# A minibinder for an endonuclease domain-containing protein

The target is an endonuclease domain-containing protein from unclassified Candidatus Gracilibacteria.

Target sequence: MIVPDIIKQAARDLRKNMTPAEKNLWEYIKSGKLEGKNFLKQKPIFMFEEDSGFPGYVIADFICLEYKLIIEIDGNIHYTPEVLELDLYKQEMLLEKGFTVLRFRNEEILNNIDKVLSKIAASFL

Starting minibinder: KIKKKHLYLLIQAMPFIKIVKNLGFEKYLKNNKELSKDYKYLIKNYEKLFKEYEYLKKNPPSKEELEEFDKKMEEFKKVKKKLYKALEEWVKEQ

Predicted structure:
């Protein structure tokens, strides 16, 4: 599947402009540092087609393709109940595609990295 | 019956907004009155439309209620399509 240019560009920009939490986590999981697993950053994943012409991709903050594990870093603490429920529908659709999604807050990654890494490693079965 | 394709448009609202912000397109939109209005409409309305979607899923709508909601979603889709097309052209110019 060819990833649309807009999605490729967004992924490149995200890789260039990683947040402090993204940079911190990457230092612990890059180059097989976490149990030899290969992670990619800012990976486009096809979700579904929608009628608006928007290509139905999401960009995973981190992904381990071998285990179909997506890691999402959530810095937005102003989620309404509606936004949270929409996000749960997105997770359900990713689960239907065989992905597991782990979500962490910026603060967990910046202040409690050992616990974050333990939770990630636990999903390797 | 409430259409699942509406849910897809709503699920993708936040990912679309994230892309708009990440690419710097939001700053460009502030200088275009029509597109700025469309973007504000999208931001203000996707949560409301999702709330209504969930209500109608739980409370089977009359034919009239369903038609009214379909019209709202068609308008939302048109606005999103216009914004995506503008984003596409803007990226080509960068």
């Amino acid at each position: 599947m060819i990833v649309p240019d807009i999605i490729k560009q967004a992924a490149r920009d995200l890789r260039k402009n990683m947040t402090p939490a993204e940079k911190n986590l990457w230092e612990y999981i890059k180059s097989g540092k976490l149990e030899g697993k290969n992670f990619l950053k800012q990976k486009p994943i096809f979700m579904f087609e929608e009628d608006s012409g928007f290509p139905g991709y999401v960009i995973a903050d981190f992904i381990c393709l071998e285990y179909k594990l997506i890691i999402e870093i959530d810095g937005n603490i102003h989620y309404t109940p509606e936004v949270l429920e929409l996000d749960l529908y997105k997770q359900e659709m990713l689960l239907e595609k065989g992905f597991t999604v782990l979500r962490f807050r910026n603060e967990e990654i910046l202040n409690n990295i050992d616990k974050v890494l333990s939770k990630i490693a636990a999903s390797f079965l | 019956k409430i259409k699942k394709k509406h849910l897809y448009l709503l699920i993708q609202a936040m990912p679309f907004i994230k892309i708009v912000k990440n690419l710097g397109f939001e700053k460009y939109l502030k200088n275009n009155k029509e597109l700025s209005k469309d973007y504000k409409y999208l931001i203000k309305n996707y949560e409301k439309l999702f709330k209504e979607y969930e209500y109608l899923k739980k409370n089977p709508p009359s034919k009239e209620e369903l038609e009214e909601f379909d019209k709202k979603m068609e308008e939302f889709k048109k606005v999103k399509k216009k914004l995506y097309k503008a984003l596409e052209e803007w990226v080509k110019e960068q």

All structures and binding outcomes here come from computation, not from measurement.

## Binder helices 1 and 3 along the target's Thr80–Met93 stretch

Step 1 changes binder Glu47 to Pro in helix 3. The glutamate hydrogen bonds to target Thr80 and lies against Val83 and the like-charged Glu82. The change is expected to hurt, and the starting design remains the incumbent. No reliable complex emerges; proline cannot make that hydrogen bond and probably distorts the helix.

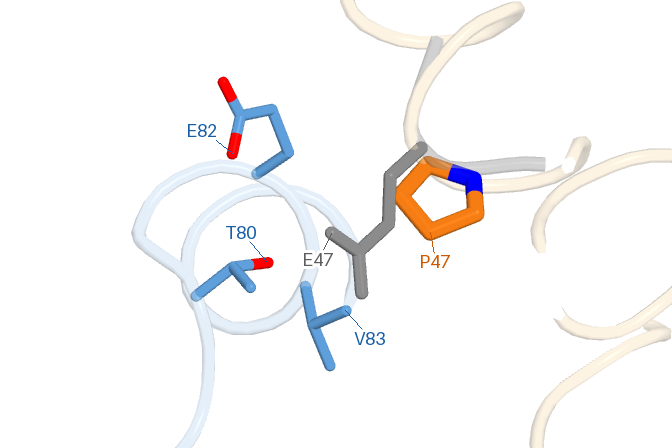
Glu47 to Pro near target Thr80, Glu82 and Val83, with the old side chain gray, the new one orange and target residues blue. Only one of the repeated predictions is pictured each time, with dashes for its possible hydrogen bonds; the text goes by what most predictions agree on, which may be fewer bonds.

Step 2 makes two changes in helix 1: Leu7 to Tyr and Ile19 to Thr. The leucine rests on target Tyr89, the isoleucine on target Ala10 and Phe54. Predicted affinity decreases sharply. The binder can no longer be placed with confidence, perhaps because tyrosine crowds one hydrophobic contact or threonine weakens the other.

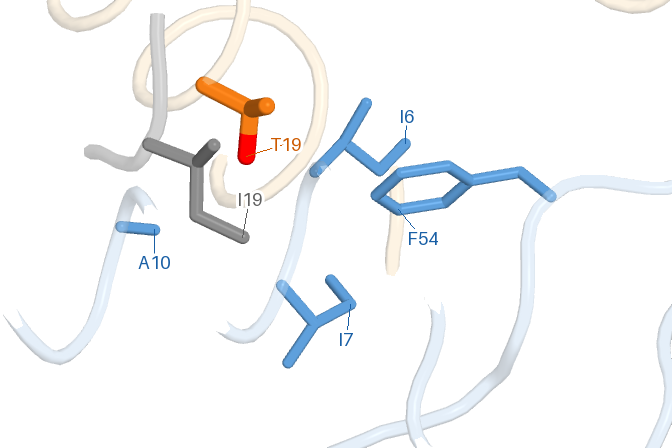
Ile19 to Thr, with target Ile6, Ile7, Ala10 and Phe54.

In step 3, binder Tyr8, which contacts target Phe48 and Met93, changes to Glu, as does Pro15, which touches target Val58. The design ranks far higher and becomes the incumbent. Both glutamates keep the old neighbors, and Glu15 adds a salt bridge to target Lys90, despite the nearby target Asp87. That bridge and the removal of a proline from helix 1 are plausible causes, but neither change is tested alone.

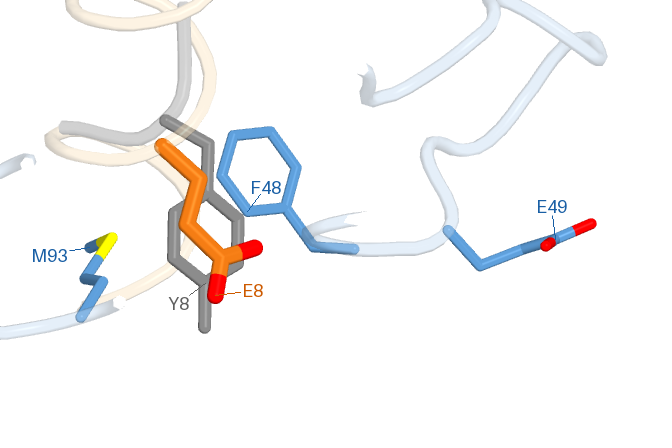
Tyr8 to Glu, with target Phe48, Glu49 and Met93.

Step 4 combines Ile11 to Arg with Lys81 to Tyr. Binder Ile11 nestles among target Tyr89, Lys90 and Met93, while Lys81, in helix 4, leans on target Phe54. The predicted effect is strongly negative, and the placement becomes uncertain. A long cation in a largely hydrophobic site beside a lysine seems the likelier culprit, though the tyrosine may contribute.

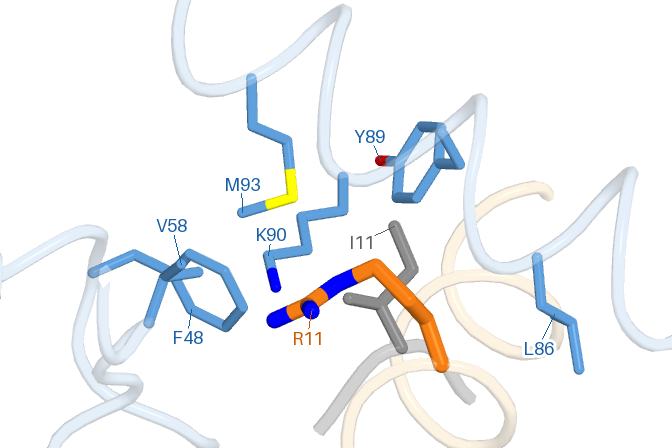
Ile11 to Arg, with target Phe48, Val58, Leu86, Tyr89, Lys90 and Met93.

Step 5 changes Leu7 to Val and Tyr46 to His. In the incumbent, Leu7 reaches target Tyr89 and Met93, and Tyr46, in helix 3, covers target Val83 and Leu86. The pair ranks lower. Valine loses Met93 and histidine only grazes its partners, so both smaller side chains probably leave hydrophobic surface less well covered.

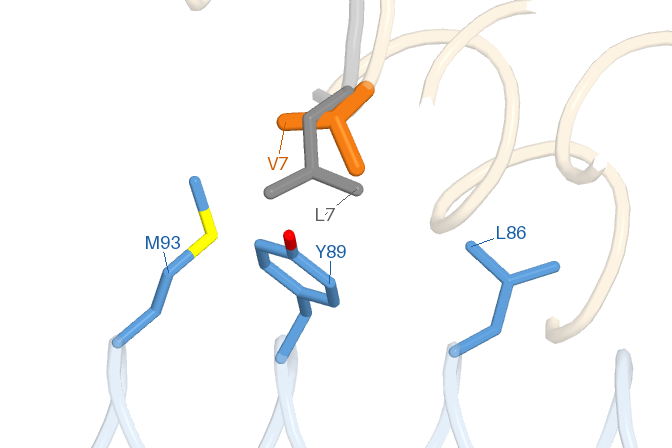
Leu7 to Val, with target Leu86, Tyr89 and Met93.

## The target's Phe48 loop and Leu86 patch

Step 6 changes Lys80 to Arg in helix 4, where the lysine pairs with target Glu50 and touches Phe54. Predicted affinity is essentially unchanged, so the incumbent stays. Arginine keeps the salt bridge but gives up Phe54, suggesting that this contact matters little.

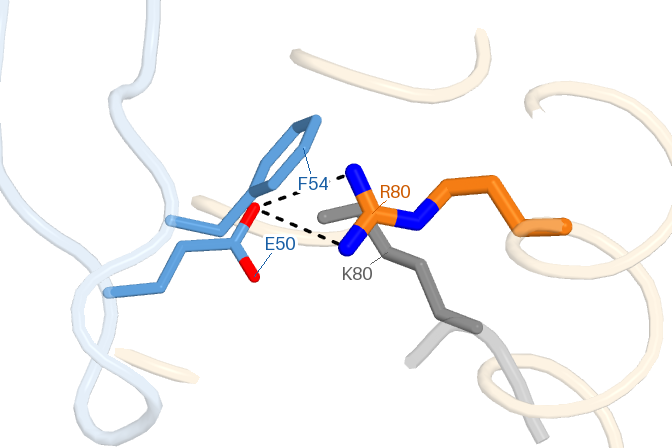
Lys80 to Arg, with target Glu50 and Phe54.

Step 7 takes Asn22 to Gly and Phe50 to Ile. Binder Asn22 touches target Leu14, and binder Phe50 spreads across target Glu82, Glu85, Leu86 and Tyr89. The predicted effect is neutral, and the pair is set aside. Glycine only skims the target, while isoleucine keeps Glu82 and Leu86 and trades the others for Val83. A hydrophobic side chain may suffice here without a ring.

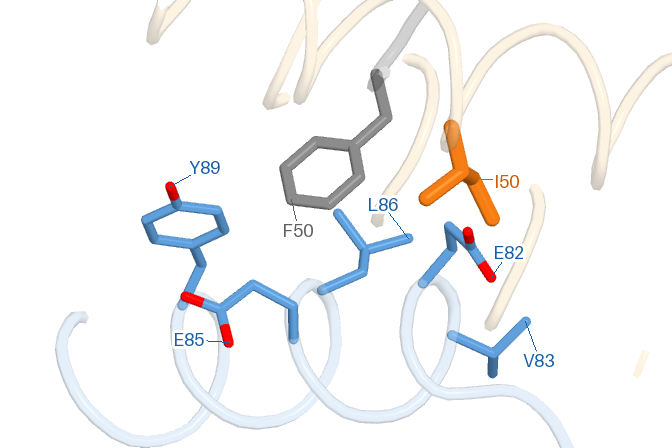
Phe50 to Ile, with target Glu82, Val83, Glu85, Leu86 and Tyr89.

Step 8 brings Gln12 to Arg and Lys80 to Ile. The glutamine lies along target Phe48 and Glu50; the lysine contacts target Glu50 and Phe54. This design ranks level with the incumbent, which is retained. Arg12 hydrogen bonds to the backbone of target Glu49, Phe54 and Pro55, while Ile80 keeps Phe54 without the salt bridge. Gain and loss may cancel, or neither may count for much.

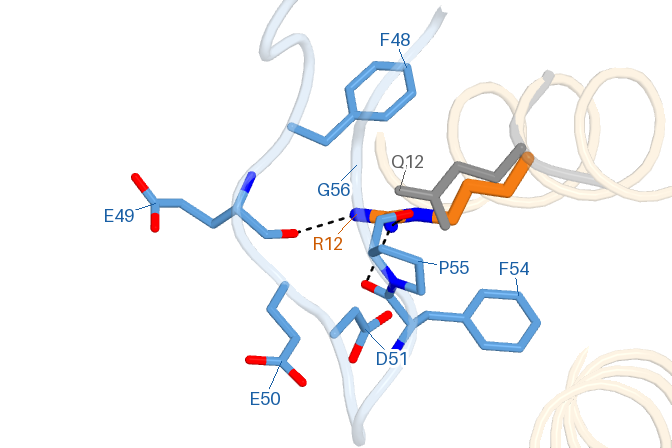
Gln12 to Arg, with target Phe48, Glu49, Glu50, Asp51, Phe54, Pro55 and Gly56.

Step 9 changes Glu8 to Gln and Met14 to Lys. Binder Glu8 contacts target Phe48 and Met93, and binder Met14 sits over target Leu86 and Asp87. Together they are expected to hurt considerably. Lys14 does form a salt bridge with Asp87, but Gln8 loses Met93, and binder Leu7 and Ile11 lose target Met93 and Tyr89 respectively. The bridge may not repay putting a charge against Leu86, although losing the acid at position 8 could also matter.

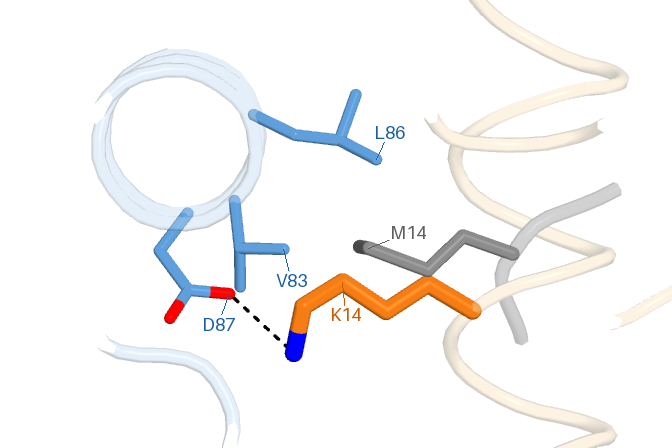
Met14 to Lys, with target Val83, Leu86 and Asp87.

## Binder helices 4 and 1, from the target's Asp51 to its first helix

Step 10 alters helix 4 with Lys77 to Arg and Glu88 to Gly. The lysine forms a salt bridge with target Asp51, and the glutamate just brushes target Ile6. Predicted affinity decreases. Arg77 misses Asp51 and makes only glancing contact with that loop, and glycine may loosen the helix; either could account for the result.

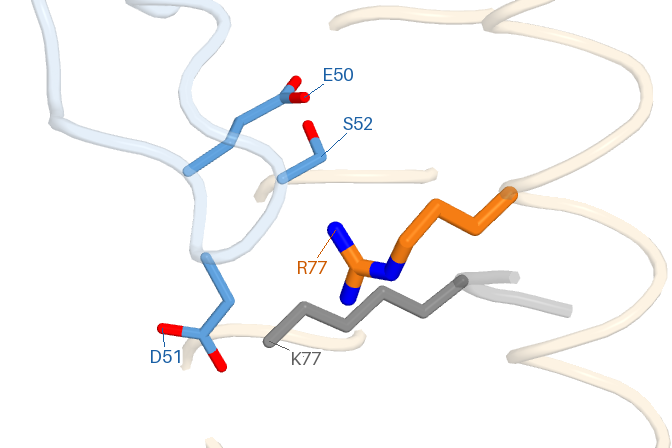
Lys77 to Arg, with target Glu50, Asp51 and Ser52.

Step 11 changes only Leu7 to Met, at the binder's contact with target Tyr89 and Met93. It ranks lower. Methionine keeps Tyr89 but reaches Leu86 instead of Met93. Leucine's size and branching seem to suit this site, consistent with the tyrosine and valine variants, although those carried second changes.

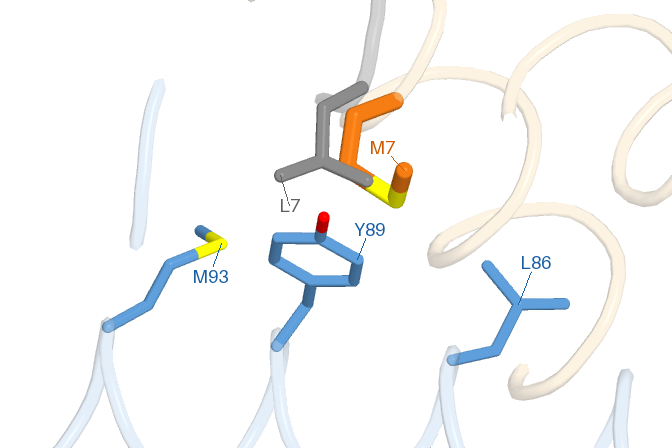
Leu7 to Met, with target Leu86, Tyr89 and Met93.

In step 12, binder Leu87, which rests against target Ile6, changes to Phe. Predicted affinity holds steady, and leucine stays. The ring meets the same Ile6, so the extra bulk appears to be tolerated without adding useful contact.

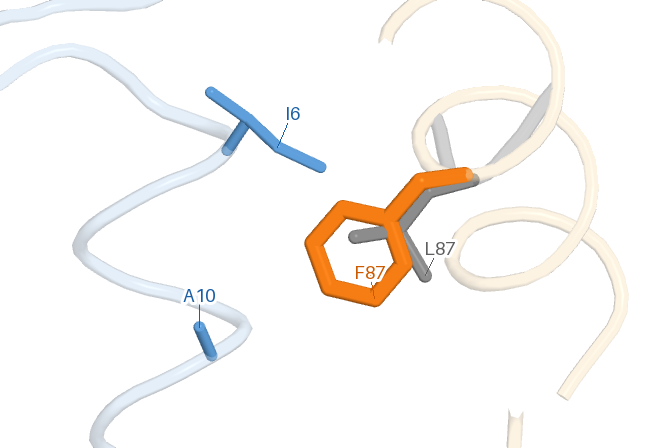
Leu87 to Phe, with target Ile6 and Ala10 and the old binder overlaid on the new pose.

Step 13 changes the binder's C-terminal Gln94, which has no consistent target partner, to Arg. The predicted effect is positive, and this design is the new incumbent. Arg94 has no stable partner either, though binder Ile19 now reaches target Ile59 and binder Phe25 meets target Ile6. The contacts do not clearly explain the gain; longer-range attraction to acidic target residues is one possibility.

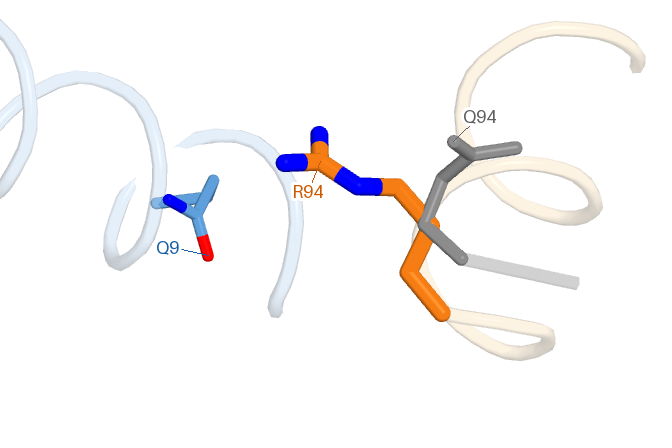
Gln94 to Arg, with target Gln9.

Step 14 pairs Asn22 to Lys with Val91 to Leu. The asparagine touches target Leu14, the valine target Asp5 and Ile6. The combination is expected to help and is carried forward as the incumbent. Binder Lys22 keeps Leu14 and forms salt bridges with target Glu22 and Asp61, while Leu91 settles along target Gln9, Ala10 and Asp13. Charge pairing and a better fit along the target's first helix are both credible reasons, and this step cannot separate them.

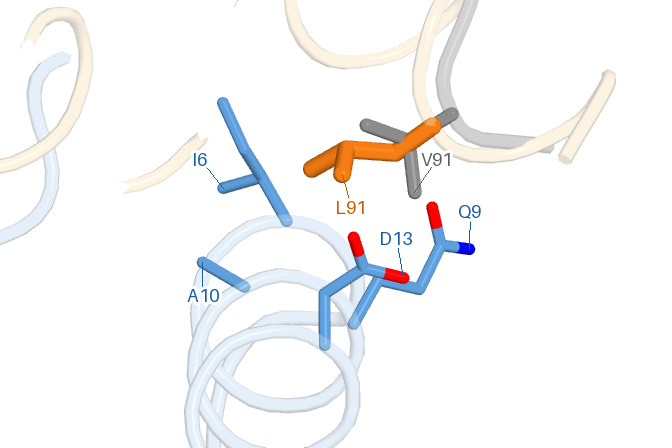
Val91 to Leu, with target Ile6, Gln9, Ala10 and Asp13 and the old binder overlaid on the new pose.

## Around the target's Glu50, Tyr89 and Ile6

Step 15 changes Leu9 to Phe, a helix 1 position with no lasting target contact in the incumbent. The design ranks about the same and is not adopted. The ring reaches target Glu50, but an acidic loop residue presumably offers an aromatic side chain little.

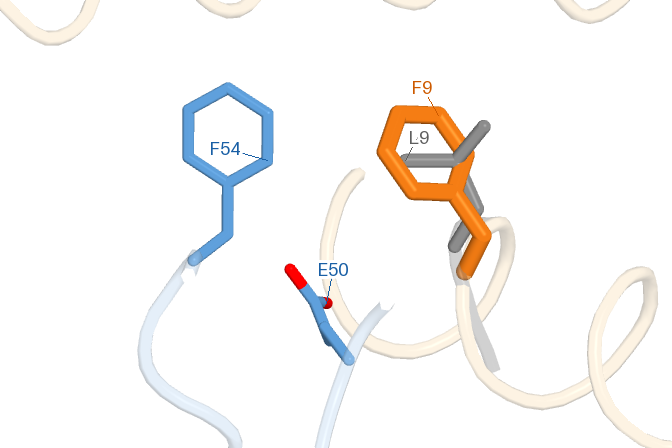
Leu9 to Phe, with target Glu50 and Phe54.

Step 16 changes Glu54 to Phe in helix 3. The binder's glutamate hydrogen bonds to target Tyr89 while sitting close to the like-charged target Glu85. The predicted effect is negative. Phenylalanine lies against Glu85 and removes the repulsion, but the hydrogen bond goes, as does the one from binder Lys57 to Tyr89. These polar links seem to be worth more than the repulsion costs.

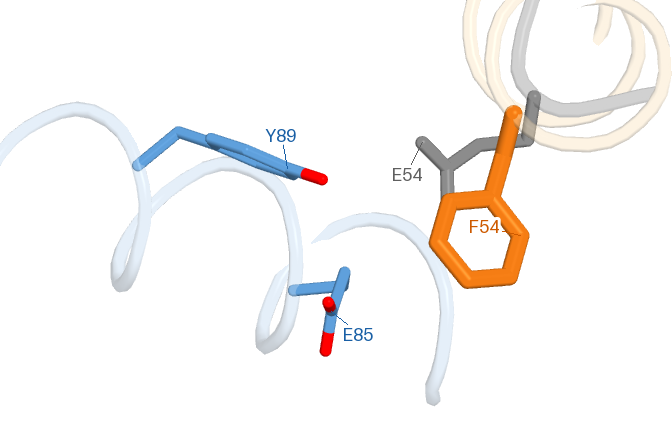
Glu54 to Phe, with target Glu85 and Tyr89.

Step 17 applies Leu9 to Phe and Glu54 to Phe together, again replacing a leucine with no regular partner and the glutamate bonded to target Tyr89. Predicted affinity decreases. Binder Phe9 meets target Glu50, and binder Phe54 now touches Tyr89 as well as Glu85, but the hydrogen bonds from positions 54 and 57 are still missing. Since Phe9 alone is neutral, position 54 is the probable cause.

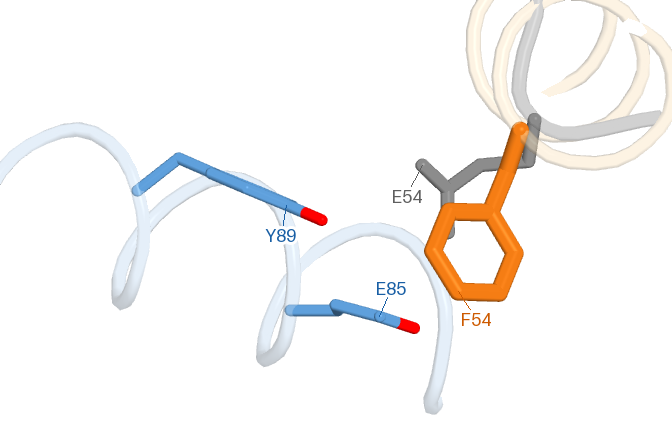
Glu54 to Phe in the double variant, with target Glu85 and Tyr89.

Step 18 changes binder Glu88, which lies against target Ile6, to Lys. There is no appreciable predicted effect, and the incumbent stands. Lysine keeps the Ile6 contact, so the side chain's aliphatic stem may matter more than its charge.

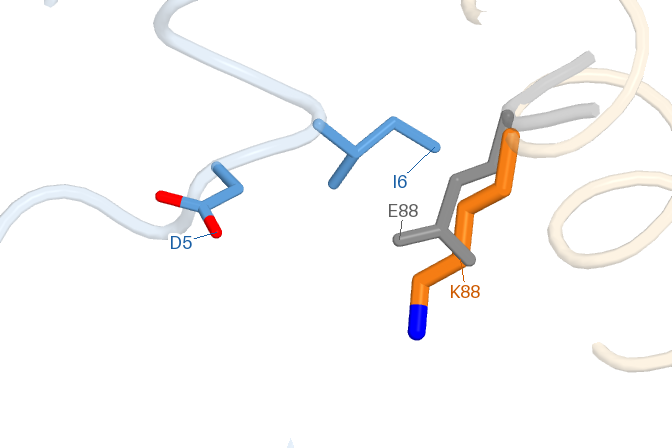
Glu88 to Lys, with target Asp5 and Ile6.

## The whole interface

The best design is the one from step 14, which ranks far higher than the start. It carries Tyr8 to Glu, Pro15 to Glu, Asn22 to Lys, Val91 to Leu and Gln94 to Arg. Its interface is predicted with confidence, and here Arg94 forms a salt bridge with target Asp13.

Final minibinder: KIKKKHLELLIQAMEFIKIVKKLGFEKYLKNNKELSKDYKYLIKNYEKLFKEYEYLKKNPPSKEELEEFDKKMEEFKKVKKKLYKALEEWLKER

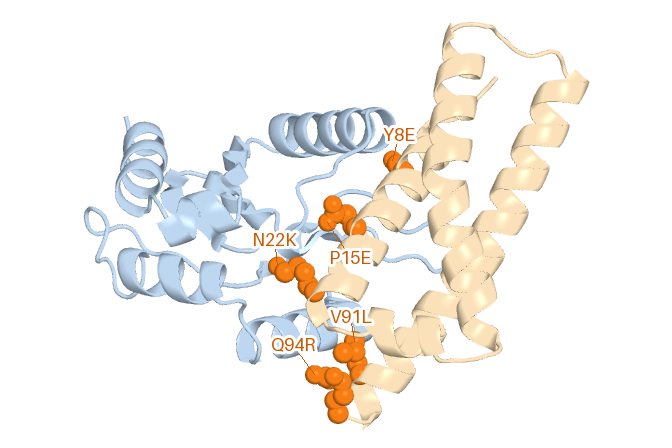
The final complex, with the target pale blue, the binder pale orange and side chains that differ from the start as orange spheres.

The predictions favor hydrophobic cover for the target's Val83, Leu86, Tyr89 and Met93, supplied by binder Leu7, Ile11, Met14, Tyr46 and Phe50. Position 7 does best as leucine, while position 50 appears to accept isoleucine. In helix 4, Tyr84, Leu87 and Leu91 carry the contact with the target's first helix, and Tyr84 also reaches target Phe54 and Pro55.

Around these patches, the predictions favor matched polar partners: binder Glu15 for target Lys90, Lys22 for target Glu22 and Asp61, and Lys77 for target Asp51, with Glu8 and Arg94 retained. Binder Glu47 and Glu54 are worth keeping for their hydrogen bonds to target Thr80 and Tyr89, even beside acidic neighbors. Positions 9, 80, 87 and 88 look permissive.

The predictions argue against proline at binder position 47, phenylalanine at 54 and methionine at 7. Less certainly, because the changes came in pairs, they also argue against positive charge at 11 or 14 and against smaller or more polar side chains at 19 and 46.